# Side-chain replacements in an antibody Fv against the HP domain of villin-like protein

The target was the HP domain of human villin-like protein: ATINGGLRREQLMHQAVEDLPEGVDPARREFYLSDSDFQDIFGKSKEEFYSMATWRQRQEKKQLGFF

The starting Fv, numbered sequentially along each chain, was: VH: EVQLVESGGGLVQPGGSLRLSCAASGFTFSIRPMNWVRQAPGKGLEWVGEIESYKGEDTTHYAESVKGRFTISRDDSKNSLYLQMNSLKTEDTAVYYCARPGSNVPGLSDAESGLGPWGQGTTVTVSS VL: DIVMTQTPLSLSVTPGQPASISCKSSQSLLDENGLNYLNWVLQKPGQSPQRLIYEASNRASGVPDRFSGSGSGTDFTLKISRVEAEDVGVYYCMQEWDGPTFGQGTKLEIK

This is the structural model for those sequences.
Amino acid sequence: ATINGGLRREQLMHQAVEDLPEGVDPARREFYLSDSDFQDIFGKSKEEFYSMATWRQRQEKKQLGFF
Amino acid sequence: EVQLVESGGGLVQPGGSLRLSCAASGFTFSIRPMNWVRQAPGKGLEWVGEIESYKGEDTTHYAESVKGRFTISRDDSKNSLYLQMNSLKTEDTAVYYCARPGSNVPGLSDAESGLGPWGQGTTVTVSS
Amino acid sequence: DIVMTQTPLSLSVTPGQPASISCKSSQSLLDENGLNYLNWVLQKPGQSPQRLIYEASNRASGVPDRFSGSGSGTDFTLKISRVEAEDVGVYYCMQEWDGPTFGQGTKLEIK
Repeated sequence: ATINGGLRREQLMHQAVEDLPEGVDPARREFYLSDSDFQDIFGKSKEEFYSMATWRQRQEKKQLGFF
Repeated sequence: EVQLVESGGGLVQPGGSLRLSCAASGFTFSIRPMNWVRQAPGKGLEWVGEIESYKGEDTTHYAESVKGRFTISRDDSKNSLYLQMNSLKTEDTAVYYCARPGSNVPGLSDAESGLGPWGQGTTVTVSS
Repeated sequence: DIVMTQTPLSLSVTPGQPASISCKSSQSLLDENGLNYLNWVLQKPGQSPQRLIYEASNRASGVPDRFSGSGSGTDFTLKISRVEAEDVGVYYCMQEWDGPTFGQGTKLEIK
């Protein structure tokens, strides 16, 4: 299945867990970005990002405000 | 069925070199990071290192105990992971395992974090 | 490196009785989203290691519900509500906050 989110970055970035849209997994909030927004923000595709080591993924998410 | 099979272990003298292989099947190897973990006789597990599969460049990370002596590489066309071990020490004596971490993508069959599956291991003995 | 400390290092249990293993990390493994980067791994005699618990409290596929994980931050516990003969082996905690490191292992035996 294609990984495809549709939520806007302002709904996800720098938001407290309780302020995230209903149904969003806080530990993977970046998953819900559109592919184009993901590329723009992370500088890589979702496929490229999720191929990184999990602990490295966490470090990038923290830097970009997706914790 | 996912399978990981290590090979290349053997007896080697201190200061020597050895190359281990891990043959992977049952999953898309080219998009998955891979790990080496070792276990000295009668001892616990020790992470050795990891190679990522980020498009464009393979990134490797190592435990401090092996940095500068061990190199992890991969050949995606052969579904194979390698560990080149140089300047071997008696402390490197161990069973060496390859292991695949879980993906972090919801809905995939291997979304569980942590290391697994693991291979059966290959034994390296460094002795004079 | 993040140091993982397990207690006890050896445990002998009568079948049917509970068992508990502690794991402490040298720094917090809890992120701002409430996720703990702590896993438990089991190595049965003569076998390769296998995933047991991930993210501190989630059982891996195929793991019986008598196994449970708990804890947060720096202190974690693995419990077996009723030990069975098949549970013998060495249990390791492993952190994924940074490059992975393992605890020393806890050997579980049946007495």

All structures and binding changes described here were computational predictions, and none was measured.

## CDR-H2 and CDR-L1

The first step combined VH E52F/S53T/G102A with VL G99A, and predicted binding got worse. VH E52 had rested against target M52 and formed a salt bridge with target R56, while the three small residues had only grazed the target. The variant could not be placed reliably, so its contacts were unknown. Phenylalanine cannot form that salt bridge, but no single replacement could be blamed.

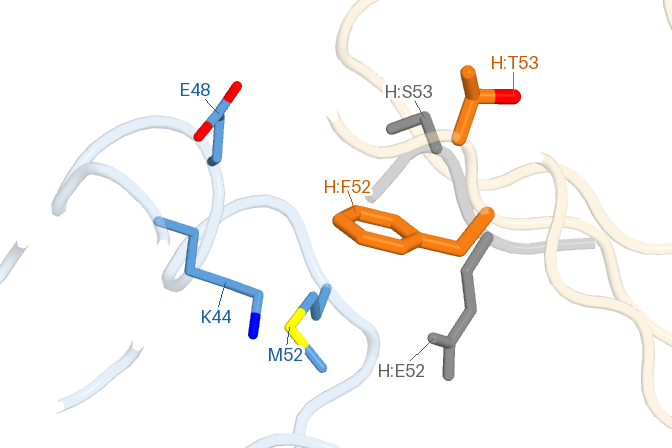
VH E52F/S53T near target K44, E48 and M52, with the old binder laid onto the new pose, old side chains in gray, new ones in orange and target residues in blue. Only one of the repeated predictions is pictured each time, with dashes for its possible hydrogen bonds; the text follows the consensus of the predictions, so the two can differ.

After VL E32D, modelled binding improved, and the variant became the parent sequence. In CDR-L1, the glutamate had paired with target K62 and lain against target F67. Aspartate, one methylene shorter, kept only the F67 contact. A salt bridge appeared elsewhere, between VH K55 and target E48, but the local contacts did not explain the gain.

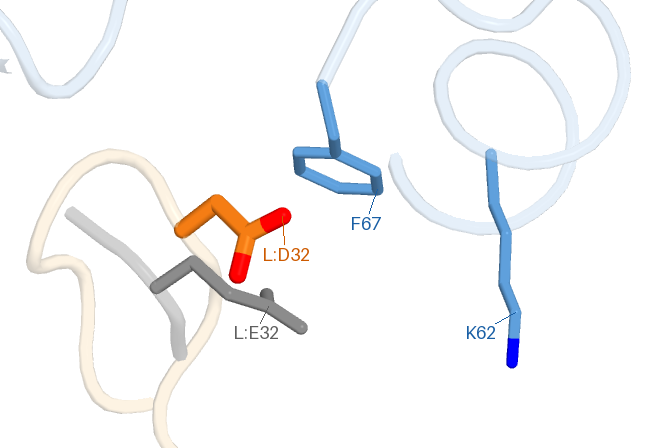
VL E32D beside target K62 and F67.

VH E50D, in CDR-H2, seemed to enhance predicted affinity and was carried forward. Both acids hydrogen-bonded to target W55, although only glutamate also packed against it. With aspartate in place, VH E52 gained contact with target M52 and a hydrogen bond to the backbone of target A53. The shorter acid may have let CDR-H2 settle against this target loop.

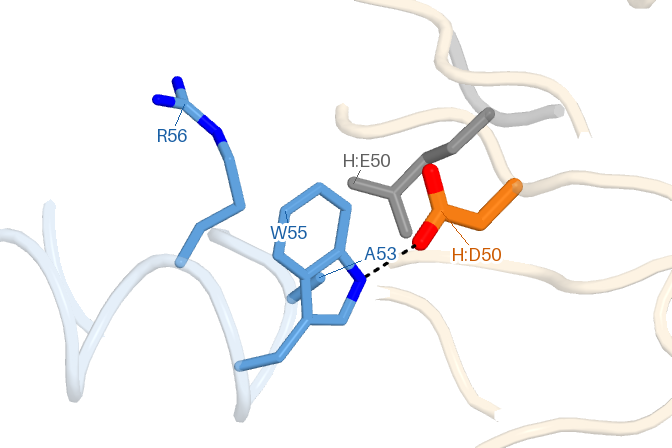
VH E50D with target A53, W55 and R56.

## CDR-H3 and CDR-L3

For VH P101Q/V105N, the predicted effect on binding was about neutral, and the parent sequence was retained. Glutamine gave VH position 101 a hydrogen bond to target T54, where proline had made no lasting contact. VH V105 had touched target F31 and Y50, whereas asparagine reached only Y50. Hydrogen bonds from VL to target R29 and Q59 also disappeared, so gains and losses may have cancelled.

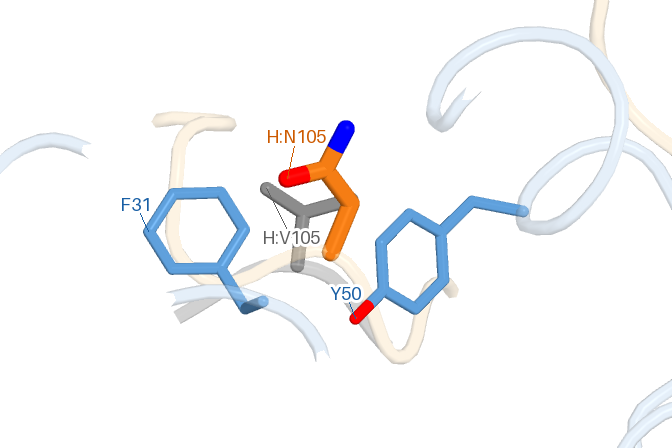
VH V105N beside target F31 and Y50.

With VL D98G, computed binding got slightly worse, and the replacement was set aside. The CDR-L3 aspartate had formed a salt bridge with target R58 and a hydrogen bond with target Q59. Glycine, lacking a side chain, merely brushed target W55. Losing those polar contacts plausibly caused the decline, perhaps softened by new contacts from VH I31 and Y54.

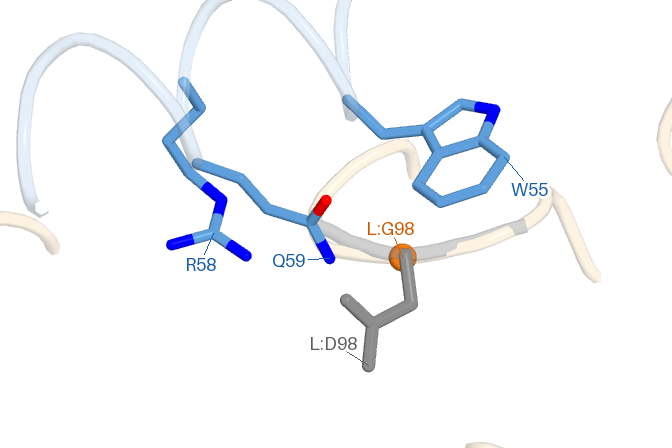
VL D98G with target W55, R58 and Q59.

## The VH loops around target Y50 to W55

After VH R32F/D50E, predicted binding was greatly reduced, and the parent sequence stood. Neither arginine nor phenylalanine at VH position 32 held a steady target contact. The restored glutamate lay against target W55 without the aspartate's hydrogen bond, and VH I31 and P33 lost contacts with target S51. CDR-H1 may have been displaced, although the two replacements were not separated.

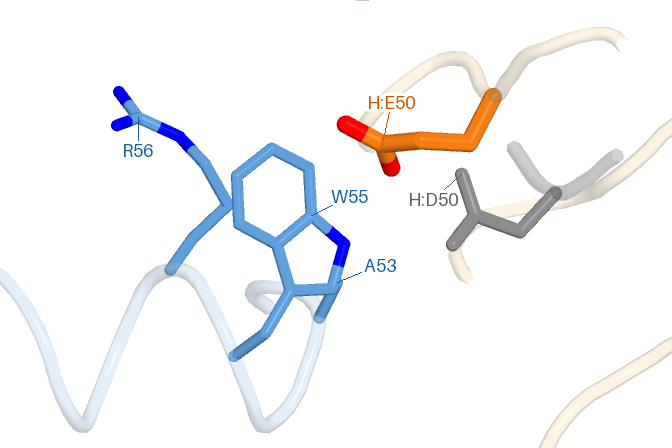
VH D50E among target A53, W55 and R56.

VH V105F seemed to leave modelled affinity intact and was not adopted. Valine had contacted target F31 and Y50, while the larger ring lay along the target helix at E47, Y50 and S51. VH I31 and P33 again lost their hold on S51, suggesting that the ring traded one set of contacts for another.

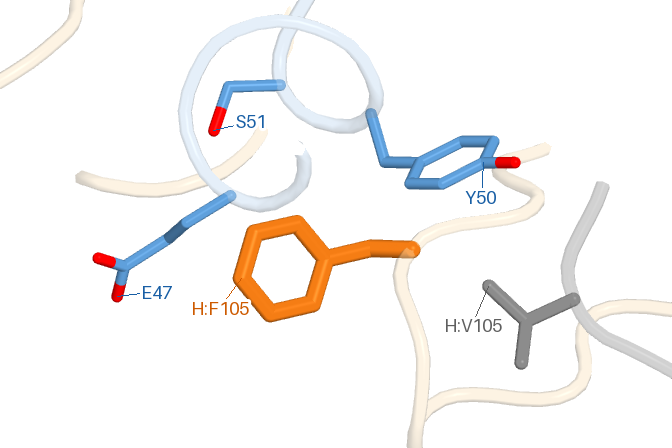
VH V105F near target E47, Y50 and S51, with the old binder laid onto the new pose.

The predicted binding outlook for VH D50E/P101Q was negative, and the pair was dropped. This time the glutamate kept the hydrogen bond to target W55, and glutamine again bonded to target T54. However, CDR-H1 contacts with target S51 were lost, as was the bond from VH H61 to target R56. Because shortening VH E50 had helped on its own, the longer acid was the likelier cause.

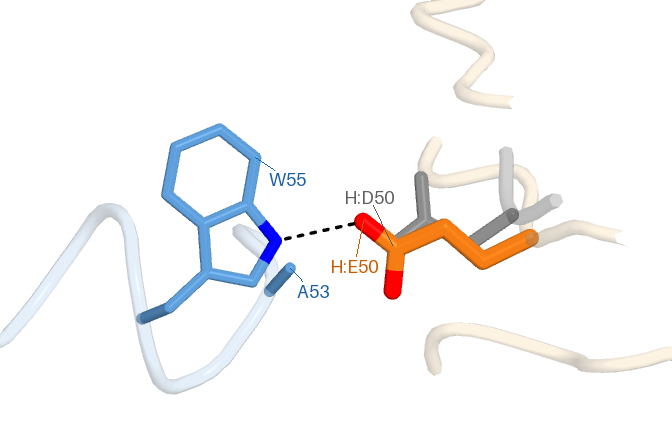
VH D50E next to target A53 and W55.

## CDR-H1 and CDR-L3

When VH R32F/P33A was combined with VL E96D/G99L, predicted binding got better, and all four replacements entered the parent sequence. VH F32 now leaned on target S51, where arginine had lacked a steady partner. VH P33 had touched target S51 and M52; alanine contacted M52 and A53 and formed a backbone-to-backbone hydrogen bond with S51. Proline has no amide hydrogen, so its removal plausibly allowed that bond.

In CDR-L3, VL D96 kept the glutamate's contact with target T54 and added a hydrogen bond to it. VL L99 laid a hydrophobic side chain against target W55, which glycine had hardly reached. The gain came despite the loss of the salt bridge between VH E52 and target R56, and could be credited only to the group.

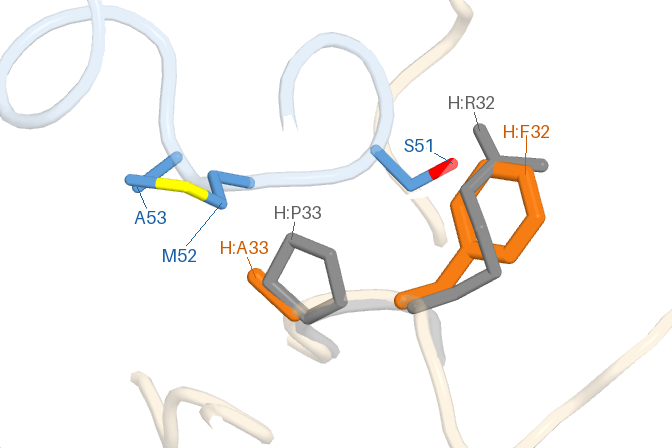
VH R32F/P33A with target S51, M52 and A53, the old binder overlaid on the new pose.

Following VH A33W with VL D96Q, computed binding was essentially unchanged, and neither was kept. Tryptophan preserved the alanine's backbone bond and packing while extending to target W55 and R56. Glutamine stayed against target T54 but lost the aspartate's hydrogen bond. Either the effects offset each other or neither mattered much.

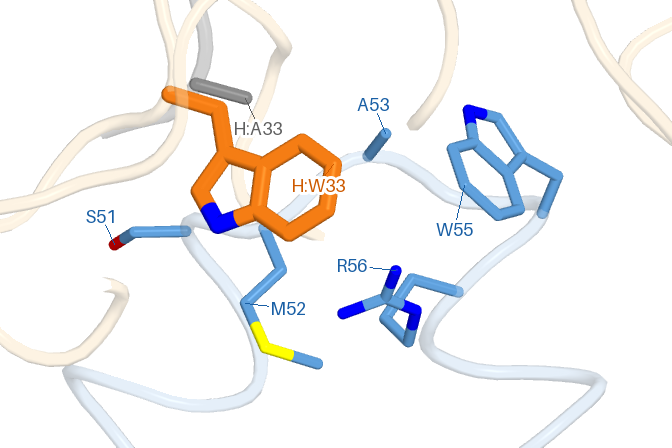
VH A33W alongside target S51, M52, A53, W55 and R56.

## CDR-H3 and the neighbouring VH loops

VH S103L appeared to diminish predicted affinity and was discarded. Serine had only skimmed target Y50, whereas leucine pressed against both Y50 and S51. Meanwhile, VH P106 lost its contact with target F31. The added bulk may have shifted CDR-H3, costing more than the new packing returned.

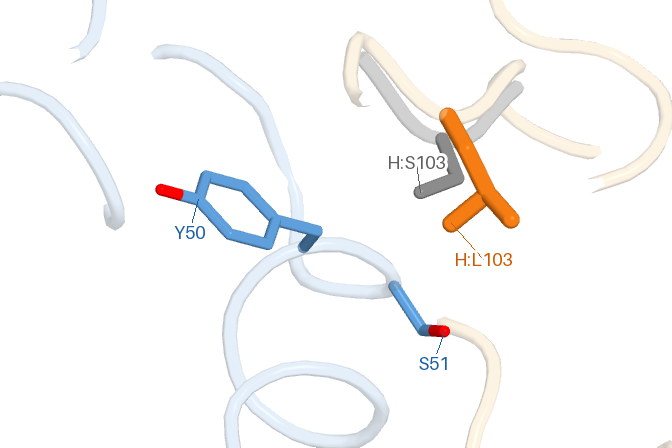
VH S103L beside target Y50 and S51.

For VH P101Q/V105N, now made in the updated parent sequence, the computed binding outlook was positive, and both replacements were kept. Proline had made only glancing contact with target S51 and M52; glutamine packed against target M52 and A53 and hydrogen-bonded to T54. Asparagine again gave up target F31 and retained Y50. Nearby, VH N104 gained a backbone-to-backbone bond with target Y50 and a hydrogen bond to target Q57, and VH P106 reached Y50. The same pair had earlier been neutral, so its benefit apparently depended on the intervening CDR-H1 and CDR-L3 replacements.

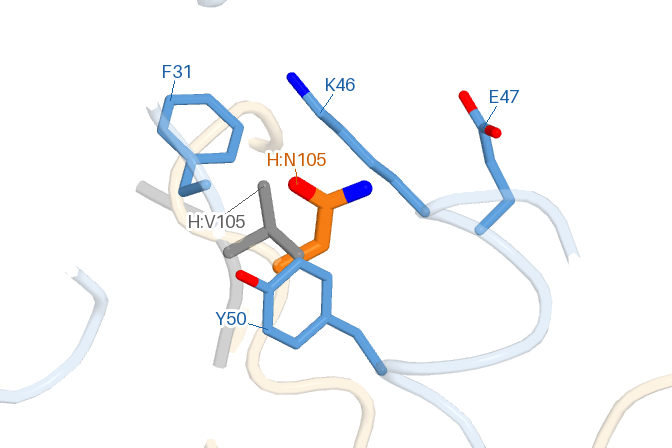
VH V105N with target F31, K46, E47 and Y50.

With VH Q101W, predicted binding stayed about where it was, and glutamine was retained. Tryptophan kept contact with target A53 but lost the M52 packing and the T54 hydrogen bond. New packing by VH E52 and H61 on target R56, and by VH Y54 on target M52, may have compensated.

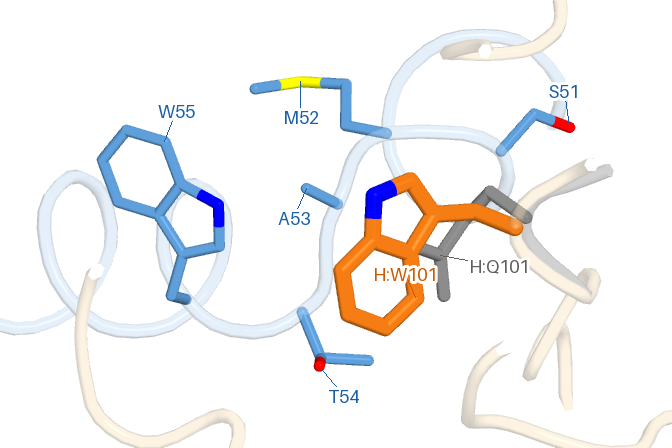
VH Q101W among target S51, M52, A53, T54 and W55.

After VH I31F/D50F/Y54Q/N105W, modelled binding was sharply reduced, and the parent sequence was kept. VH F31 retained the isoleucine's contacts with target E47 and E48 but lost S51. VH F50 lay against target A53 and W55 and could not supply the aspartate's hydrogen bond. VH Q54 lost the tyrosine's hold on target G43 and K44. VH W105 spread beyond target Y50 to F31, K46 and E47, while VH Q101 lost its bond to target T54. The added aromatic surface seemingly failed to make up for the lost hydrogen bonds, although no replacement was isolated.

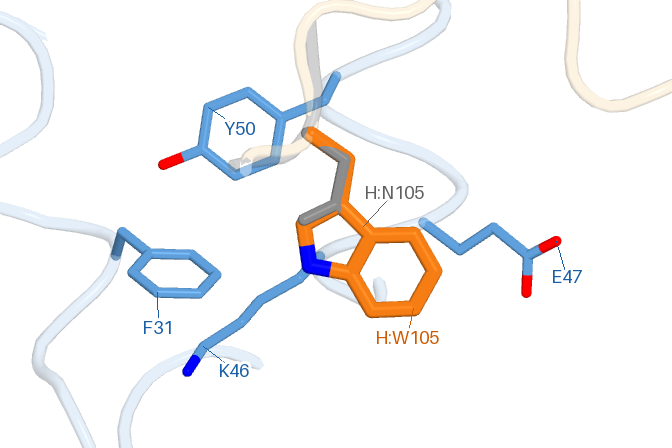
VH N105W with target F31, K46, E47 and Y50.

## The interface as a whole

The best design carried VH R32F/P33A/E50D/P101Q/V105N and VL E32D/E96D/G99L. Its interface was modelled with confidence, and it was predicted to bind far better than the starting Fv.

Its sequence was: VH: EVQLVESGGGLVQPGGSLRLSCAASGFTFSIFAMNWVRQAPGKGLEWVGDIESYKGEDTTHYAESVKGRFTISRDDSKNSLYLQMNSLKTEDTAVYYCARQGSNNPGLSDAESGLGPWGQGTTVTVSS VL: DIVMTQTPLSLSVTPGQPASISCKSSQSLLDDNGLNYLNWVLQKPGQSPQRLIYEASNRASGVPDRFSGSGSGTDFTLKISRVEAEDVGVYYCMQDWDLPTFGQGTKLEIK

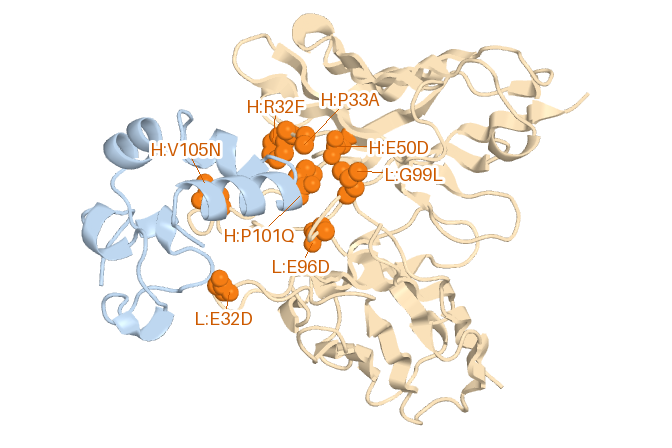
The whole final complex, with the target in pale blue, the binder in pale orange and side chains that differ from the start as orange spheres.

The predictions favored a binder that combined hydrogen bonds with close packing along target Y50 to W55. The clearest preference there was for a short acid at VH position 50, bonded to target W55. Other features were favored within groups: phenylalanine at VH 32 and a free backbone amide at VH 33 against target S51, aspartate at VL 96 on target T54, and leucine at VL 99 on target W55. Once these were present, the amide side chains of VH Q101 and N105 were favored as a pair.

Around this core, aspartate was preferred to glutamate at VL position 32, beside target F67. The aromatic VL Y37 and W97 lay against target R58, VL E55 paired with target R28, and VH Y54 held target G43 and K44.

The predictions disfavored leucine at VH 103 and, mildly, glycine in place of the acid at VL 98. Combinations that placed glutamate or phenylalanine at VH 50, or phenylalanine at VH 52, also fared worse. Variants with large aromatic residues at VH 33, 101 or 105 were at best neutral, so covering more of the target did not by itself improve predicted binding.